The target was a DUF6673 domain-containing protein from Clostridia.

Target sequence: MLIMGHEVQDLDFLDADVLEKVEAAGEKVVNECKKAGKAKKESEGVRIQCKAIAEFIDELFGKGTAEKLIKNGSNLFTCINVYGEVVSEIEKNKAEQNKKFDSIFDKYSIARIKRE

Starting minibinder sequence: SEEEEKAIEEIVEEAVAKFEEARKEYKPAEAMYIALRLVYRKAKENGLDEEAIRRAFKKVIRRIAELLGEDPDEFERRNRAFVRPVEAIYIDN

Predicted complex (target, then binder):
């Protein structure tokens, strides 16, 4: 799939192991953001959030992917924007794969007379 | 309560306006983060609890969907993974 002009590995969102990996990675971001909210220094909170986003990306798409997507890895807004782009593309691809699966089911329906 | 809902609606209106202003300089995700941060700060100033802040977040996201010409239910679902970490920073700690 293409994210911010970079080719990253495709994920099979019909695979339970892949879904579990995406879910676990997402929960880890949430848990790290809890720690960021408790940080005494703003700089520490920013670093925790940026690191969590980078680890999320690398966990799902492979080591080094976050470095390609995030051009200023210590900047909160840069990291937040990249995180938003990544999550949006994951949701888009998940929806597309589910839709393709549903169309295969319609193809084999005995009661279905339109074969589009 | 009535007072609580009035405060929420005022905060939501301010946050949506902040989103629109921020969009002049920032990308959608950045502007949305700024708007949600404003909701948190204003809600705390008004003594609103976590449930009220979550309701305000939901209202802001749905209002942003309308501004972008998107279906609010679909937009909210699509952005849930973005919103949850923001909630964890501000609401859950």
């Amino acid at each position: 799939m293409l994210i911010m002009g970079h080719e990253v590995q495709d994920l099979d969102f019909l695979d339970a192991d892949v879904l579990e990996k995406v879910e676990a990675a997402g929960e880890k971001v949430v848990n790290e953001c809890k720690k960021a909210g408790k940080a005494k220094k703003e700089s520490e909170g920013v670093r925790i959030q940026c690191k969590a986003i980078a680890e999320f990306i690398d966990e799902l798409f492979g080591k080094g992917t976050a470095e390609k997507l995030i051009k200023n890895g210590s900047n909160l807004f840069t990291c937040i924007n990249v995180y938003g782009e990544v999550v949006s593309e994951i949701e888009k691809n998940k929806a597309e794969q589910n839709k393709k699966f549903d169309s295969i089911f319609d193809k084999y329906s005995i009661a279905r007379i339109k074969r589009e | 309560s009535e007072e609580e809902e009035k405060a929420i609606e005022e905060i939501v209106e301010e946050a949506v306006a902040k989103f629109e202003e921020a969009r002049k300089e920032y990308k959608p995700a950045e502007a949305m983060y700024i708007a949600l941060r404003l909701v948190y700060r204003k809600a705390k100033e008004n003594g609103l609890d976590e449930e009220a802040i979550r309701r305000a977040f939901k209202k802001v996201i749905r209002r942003i969907a309308e501004l972008l010409g998107e279906d609010p239910d679909e937009f909210e679902r699509r952005n849930r993974a973005f919103v949850r970490p923001v909630e964890a920073i501000y609401i859950d700690n």

All structures and effects on binding described here were computed by a structure prediction model, and none was measured in a laboratory.

The first variant changed binder alanine 81 to arginine, phenylalanine 82 to leucine and proline 85 to leucine, all in helix 4. Ala81 had touched target Val87 and made a backbone hydrogen bond to Tyr83. Phe82 had rested on target Ile80, Tyr83 and Gly84, and Pro85 on target Val29, Val30, Cys33 and Tyr83. The predicted consequence was strengthened binding, and this variant became the parent. Leu85 reached target Ile53, Arg81 kept target Val87 but lost the hydrogen bond, and Leu82 only grazed its neighbours. Leucine may have filled the hydrophobic patch better than proline, although no mutation was tested alone.

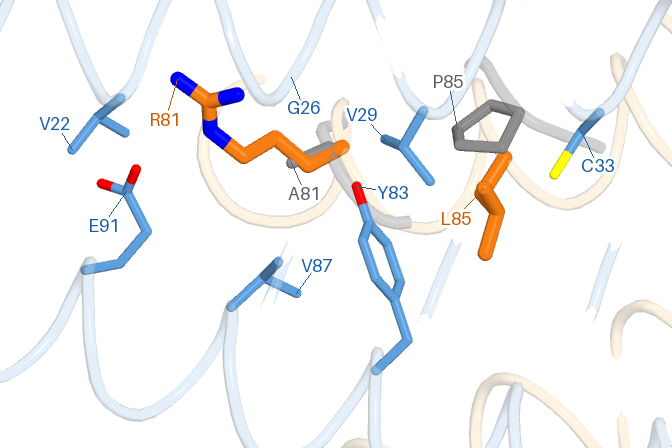
Proline 85 to leucine and alanine 81 to arginine, with old side chains gray, new ones orange and target residues, including Val29, Cys33, Tyr83 and Val87, blue. Dashes in these pictures mark polar contacts in a single prediction; the text counts only contacts that most of the models share.

The next variant changed lysine 27 to proline in a binder loop and alanine 88 to glycine in helix 4. Lys27 had touched target Glu85, and Ala88 target Val30 and Lys34. Following these mutations, the binder was predicted to bind far more weakly than the parent. It could not be placed reliably on the target. Glycine may have loosened the helix, or proline may have strained the loop.

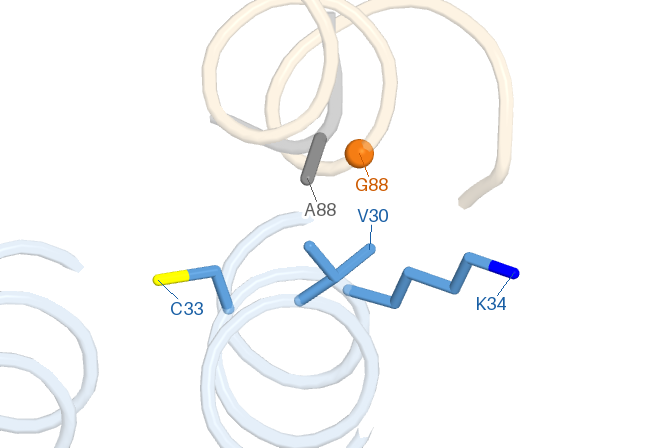
Alanine 88 to glycine, beside target Val30, Cys33 and Lys34.

Binder alanine 29 to methionine, in helix 2, was paired with isoleucine 89 to glutamine, in helix 4. Ala29 had touched target Gly84 and Glu85, and Ile89 target Cys33, Gln49, Leu76 and Ile80. Carrying both mutations, the binder was essentially unchanged in predicted binding, and the parent was kept. Met29 added target Asn81, while Gln89 exchanged its packing for a hydrogen bond to target Gln49. These gains may have roughly offset the lost hydrophobic contact.

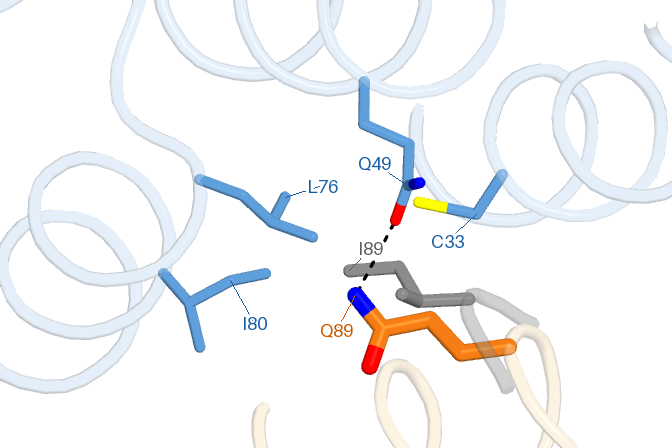
Isoleucine 89 to glutamine, among target Cys33, Gln49, Leu76 and Ile80.

Isoleucine 34 to tryptophan, in binder helix 2, came with isoleucine 89 to leucine. Ile34 had leaned on target Phe77, and Ile89 on the target patch around Cys33 and Leu76. The modelled interaction between the target and this variant suffered greatly. No dependable binding arrangement emerged. Tryptophan may have been too large beside Phe77, though leucine's different branching could also have mattered.

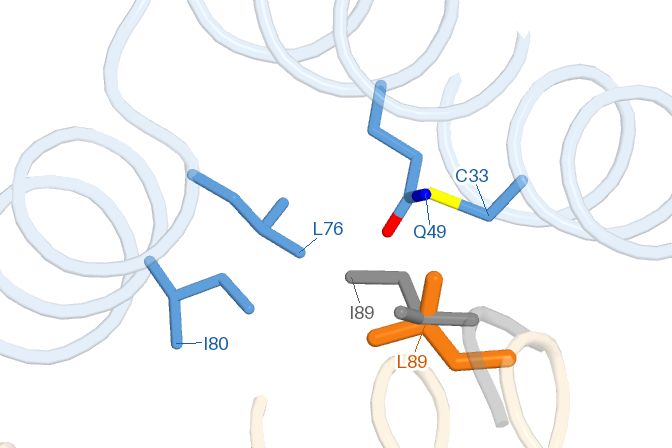
Isoleucine 89 to leucine, with target Cys33, Gln49, Leu76 and Ile80.

Another variant combined isoleucine 61 to methionine, in binder helix 3, with isoleucine 89 to valine. Ile61 had made no consistent target contact, whereas Ile89 had met target Cys33, Gln49, Leu76 and Ile80. The variant was expected to bind more tightly than the parent and replaced it. Val89 retained target Cys33 and Gln49, binder Tyr26 and Glu30 gained target Phe77, and binder Lys27 moved from target Glu85 to Asn81. The smaller valine may have let the binder settle differently, but an indirect effect of Met61 remained possible.

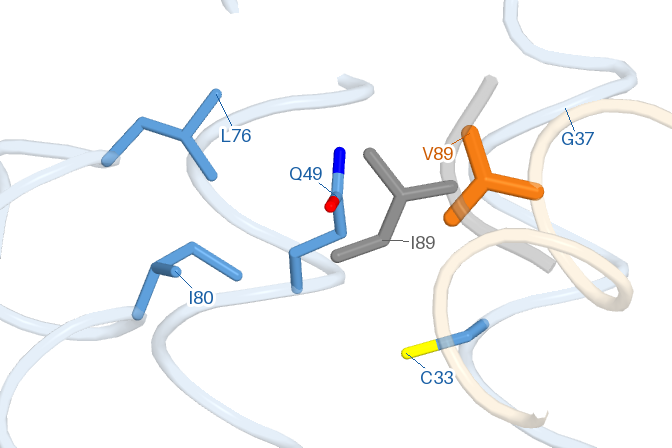
Isoleucine 89 to valine, near target Cys33, Gly37, Gln49, Leu76 and Ile80.

In helix 4 of this parent, arginine 81 to glycine was combined with leucine 85 to methionine. Arg81 had lain against target Tyr83 and Val87 and formed a salt bridge with Glu91. Leu85 had touched target Cys33, Ile53 and Tyr83. The model output for this pair was impaired binding. Gly81 only brushed target Tyr83, Met85 traded target Ile53 for Ile80, and binder Tyr33 lost its hydrogen bond to target Gln49. Removing arginine's charge and long side chain plausibly contributed.

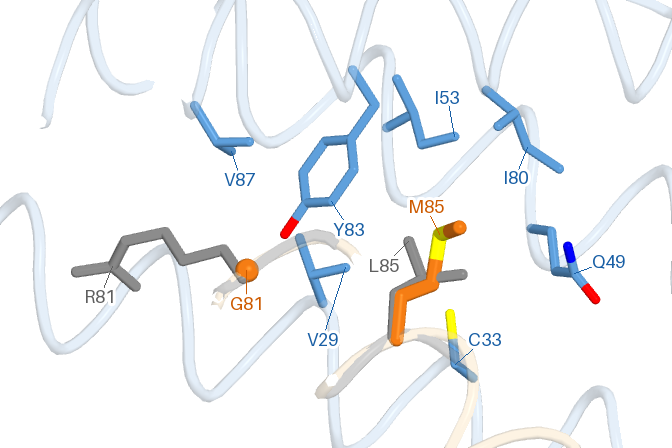
Leucine 85 to methionine and arginine 81 to glycine, with target Cys33, Ile53, Ile80, Tyr83 and Val87.

Lysine 42 to arginine and lysine 44 to arginine, in binder helix 2, accompanied isoleucine 53 to leucine, in helix 3. None of the old residues had held a steady contact with the target. The computed consequence was weakened binding. The new residues also stayed off the target, and binder Asp92 gained target Lys34, so the contacts did not explain the decline.

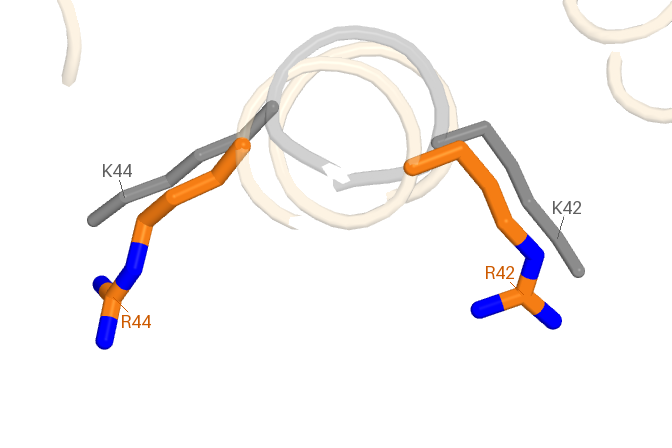
Lysine 42 to arginine and lysine 44 to arginine, with no target residue near enough to draw.

Binder helix 4 then received arginine 77 to histidine, arginine 78 to phenylalanine and leucine 82 to arginine. Arg77 had grazed target Glu91, Arg78 had hydrogen-bonded to target Ser88, and Leu82 had lightly touched target Ile80, Tyr83 and Val87. Following these mutations, the binder was predicted to bind much more weakly. Phe78 lay against target Ser88, Glu91 and Lys92, while Arg82 hydrogen-bonded to target Ser88 and the Gly84 backbone. Binder Tyr26 and Lys27 lost target Phe77 and Asn81, respectively, and the hydrogen bond from Tyr33 to target Gln49 disappeared. An aromatic ring on a polar surface and a charge beside a hydrophobic one may have disturbed the fit.

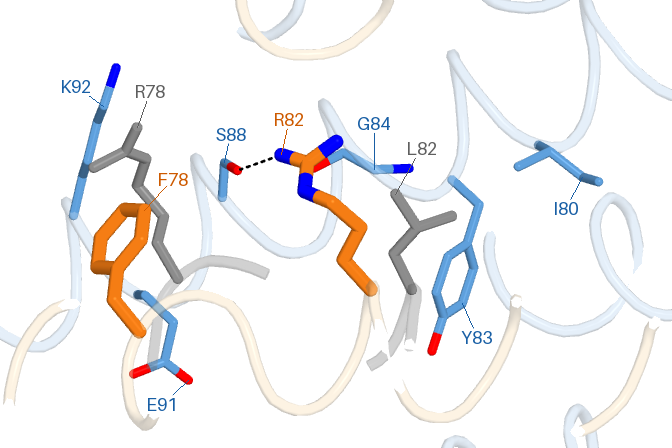
Arginine 78 to phenylalanine and leucine 82 to arginine, near target Gly84, Ser88, Glu91 and Lys92.

Leucine 82 to lysine was tried with arginine 84 to phenylalanine in the same binder helix. Leu82 had skimmed target Ile80, Tyr83 and Val87, and Arg84 had touched target Val30 near the like charge of Lys34. Carrying these mutations, the binder was severely impaired in predicted binding relative to the parent. Its position was too uncertain to assign contacts. A charge at position 82 may again have been costly, although Phe84 could have shared responsibility.

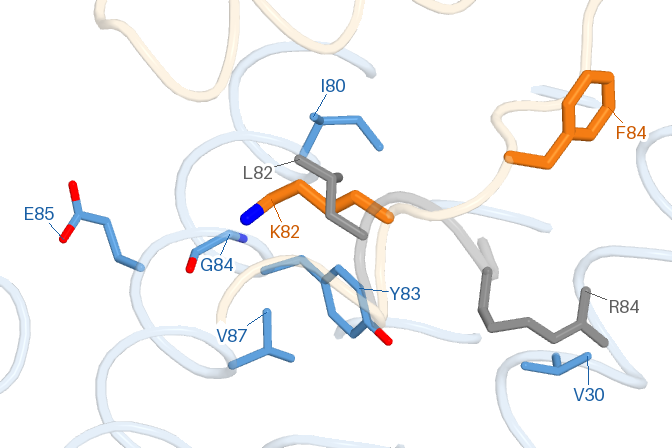
Arginine 84 to phenylalanine and leucine 82 to lysine, overlaid on the parent's pose beside target Val30, Ile80, Tyr83 and Val87.

The next variant changed binder lysine 27 to phenylalanine, alanine 29 to tryptophan and aspartate 92 to tryptophan. Lys27 had touched target Asn81, Ala29 had grazed target Ile80, Asn81 and Gly84, and Asp92, in the terminal loop, had grazed target Lys34. The computed interaction with the target suffered badly. No trustworthy complex was obtained, perhaps because these sites could not accommodate so much aromatic bulk at once.

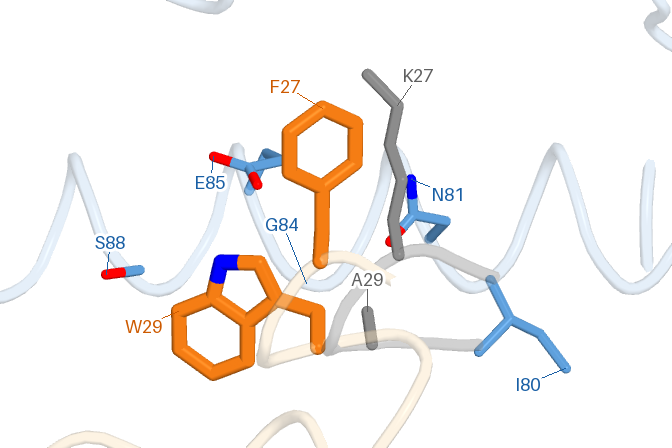
Alanine 29 to tryptophan and lysine 27 to phenylalanine, near target Ile80, Asn81, Gly84 and Glu85.

Arginine 77 to leucine was paired with leucine 85 to glycine in binder helix 4. Arg77 had only brushed target Glu91, while Leu85 had sat among target Cys33, Ile53 and Tyr83. This variant was expected to bind far less tightly than the parent. The binder adopted a different pose, with Leu77 making no steady contact and Gly85 skimming target Ile80, Tyr83 and Gly84. Loss of a hydrophobic anchor at position 85 seemed the likelier cause.

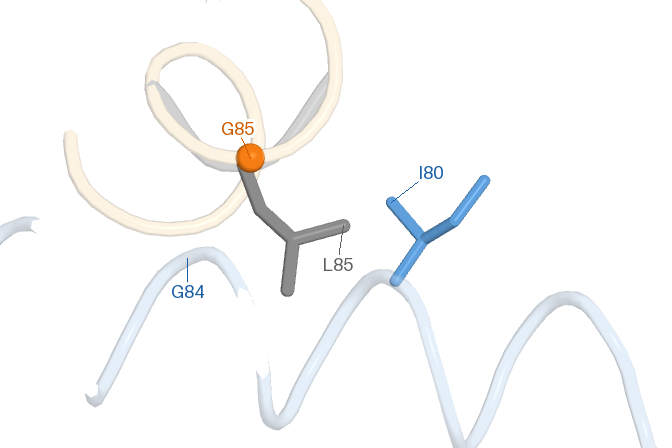
Leucine 85 to glycine, with the parent overlaid on the new pose near target Ile80 and Gly84.

Binder arginine 81 to phenylalanine came with alanine 88 to tryptophan. Arg81 had engaged target Tyr83, Val87 and Glu91, and Ala88 had fitted against target Val30 and Cys33. The model output was greatly impaired binding. The binder had no reliable placement, so the cause was uncertain. Phenylalanine could not have kept the salt bridge, and tryptophan may have overfilled alanine's space.

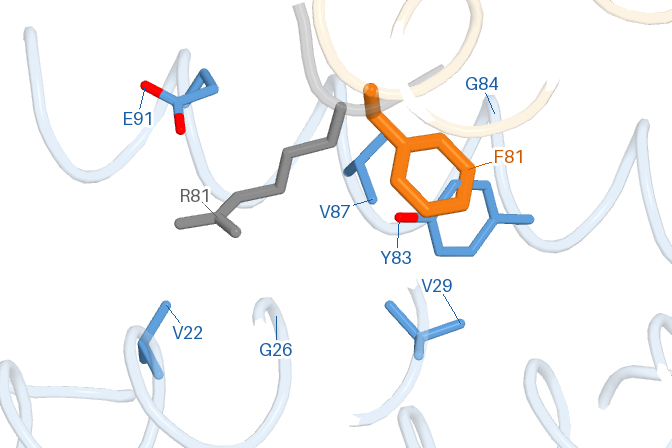
Arginine 81 to phenylalanine, overlaid on the parent's pose beside target Tyr83, Val87 and Glu91.

Lysine 27 to valine was combined with arginine 37 to isoleucine, the latter in binder helix 2. Lys27 had rested on target Asn81, and Arg37 had just reached target Phe77. The predicted consequence was sharply weakened binding. Val27 kept Asn81, but Ile37 made no lasting contact, and binder Tyr33 lost both target Leu76 and its hydrogen bond to Gln49. Either mutation may have shifted how helix 2 sat on the target.

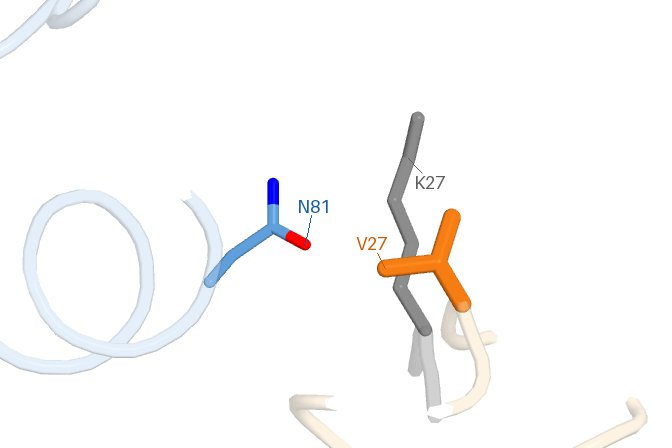
Lysine 27 to valine, beside target Asn81.

Tyrosine 40 to alanine, in helix 2, accompanied asparagine 93 to serine, at the binder's C terminus. Tyr40 had lacked a steady target contact, and Asn93 had touched target Lys34, Gly37 and Lys38. Following these mutations, the binder was predicted to bind more strongly and became the parent. Ser93 kept only Gly37, but binder Arg80 gained target Glu91, Leu85 gained target Ile80, and Asp92 gained target Lys34. The smaller residues may have allowed closer seating of helix 4, though their effects were not separated.

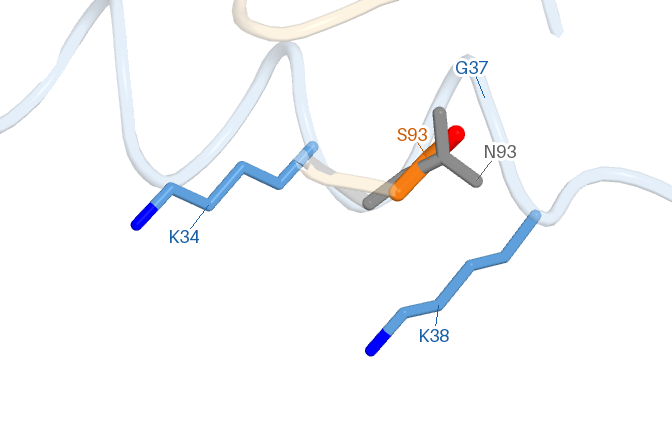
Asparagine 93 to serine, near target Lys34, Gly37 and Lys38.

On this parent, lysine 27 to proline was paired with leucine 68 to glutamate, in helix 3. Lys27 had touched target Asn81, and Leu68 had made no regular target contact. Carrying both, the binder was impaired in modelled binding relative to the parent. Pro27 still met Asn81, while binder Leu85 lost target Ile80. Loop strain or a new charge in helix 3 might have been responsible, but the contacts did not distinguish them.

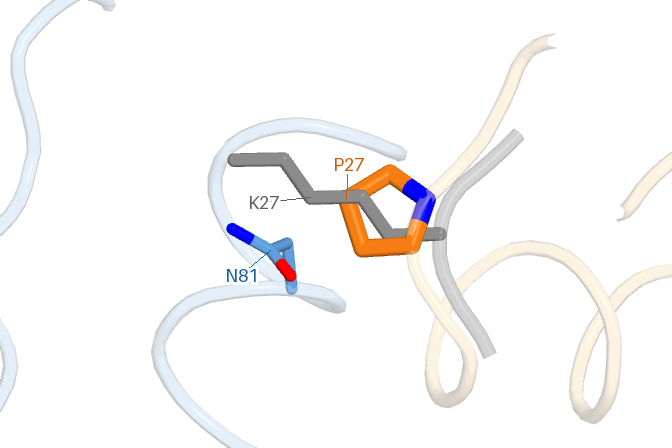
Lysine 27 to proline, beside target Asn81.

Tyrosine 26 to lysine, in a binder loop, was tried with isoleucine 53 to leucine in helix 3. Tyr26 had lain against target Phe77, while binder Ile53 had no steady partner on the target. The predicted interaction between the target and this variant suffered. Lys26 held no consistent contact, and binder Leu85 lost target Ile80. Loss of aromatic packing was a plausible cause, although binder Leu53 had also appeared in an earlier unfavorable variant.

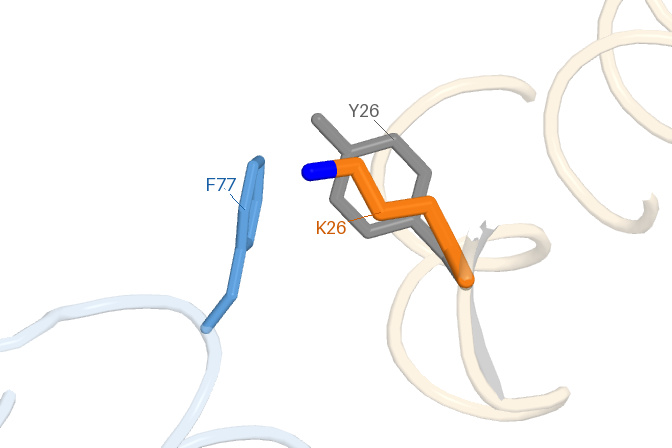
Tyrosine 26 to lysine, beside target Phe77.

The best design overall was therefore the last parent, which carried Ala40, Met61, Arg81, Leu82, Leu85, Val89 and Ser93. It was predicted to bind far better than the starting design, and its interface was modelled with confidence.

Final sequence: SEEEEKAIEEIVEEAVAKFEEARKEYKPAEAMYIALRLVARKAKENGLDEEAIRRAFKKVMRRIAELLGEDPDEFERRNRRLVRLVEAVYIDS

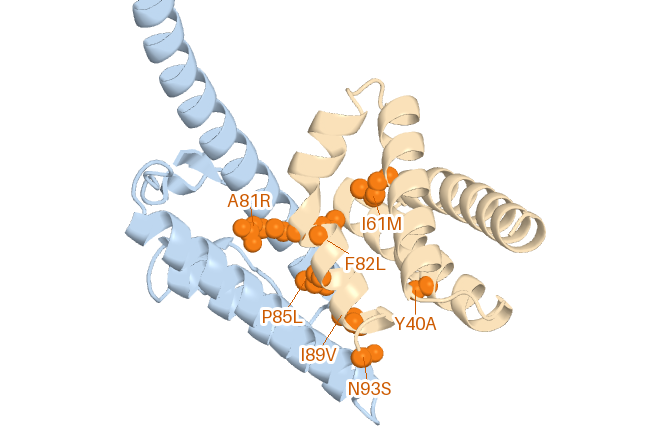
The final complex, with the target pale blue, the binder pale orange and side chains that differ from the start as orange spheres.

Because mutations always came in groups, preferences at single positions remained inferences. In binder helix 4, the predictions favored a hydrophobic anchor, Leu85, against target Val29, Cys33, Ile53, Ile80 and Tyr83, with compact Ala88 and Val89 beside target Cys33. At the polar edge they favored arginines, with Arg80 and Arg81 forming salt bridges to target Glu91 and Arg78 hydrogen-bonding to target Ser88. A small terminal serine sufficed against target Gly37.

In helix 2 and the preceding loop, the favored design surrounded target Phe77 with Tyr26, Glu30, Tyr33 and Ile34, a mostly aromatic and hydrophobic set. Tyr33 also hydrogen-bonded to target Gln49, and Lys27 lay against target Asn81. The predictions disfavored variants with glycine at binder positions 81, 85 or 88, a positive charge at 82, replacements of Tyr26 or Lys27, or new bulky aromatics along the interface. Even conservative mutations away from the target could reduce predicted binding.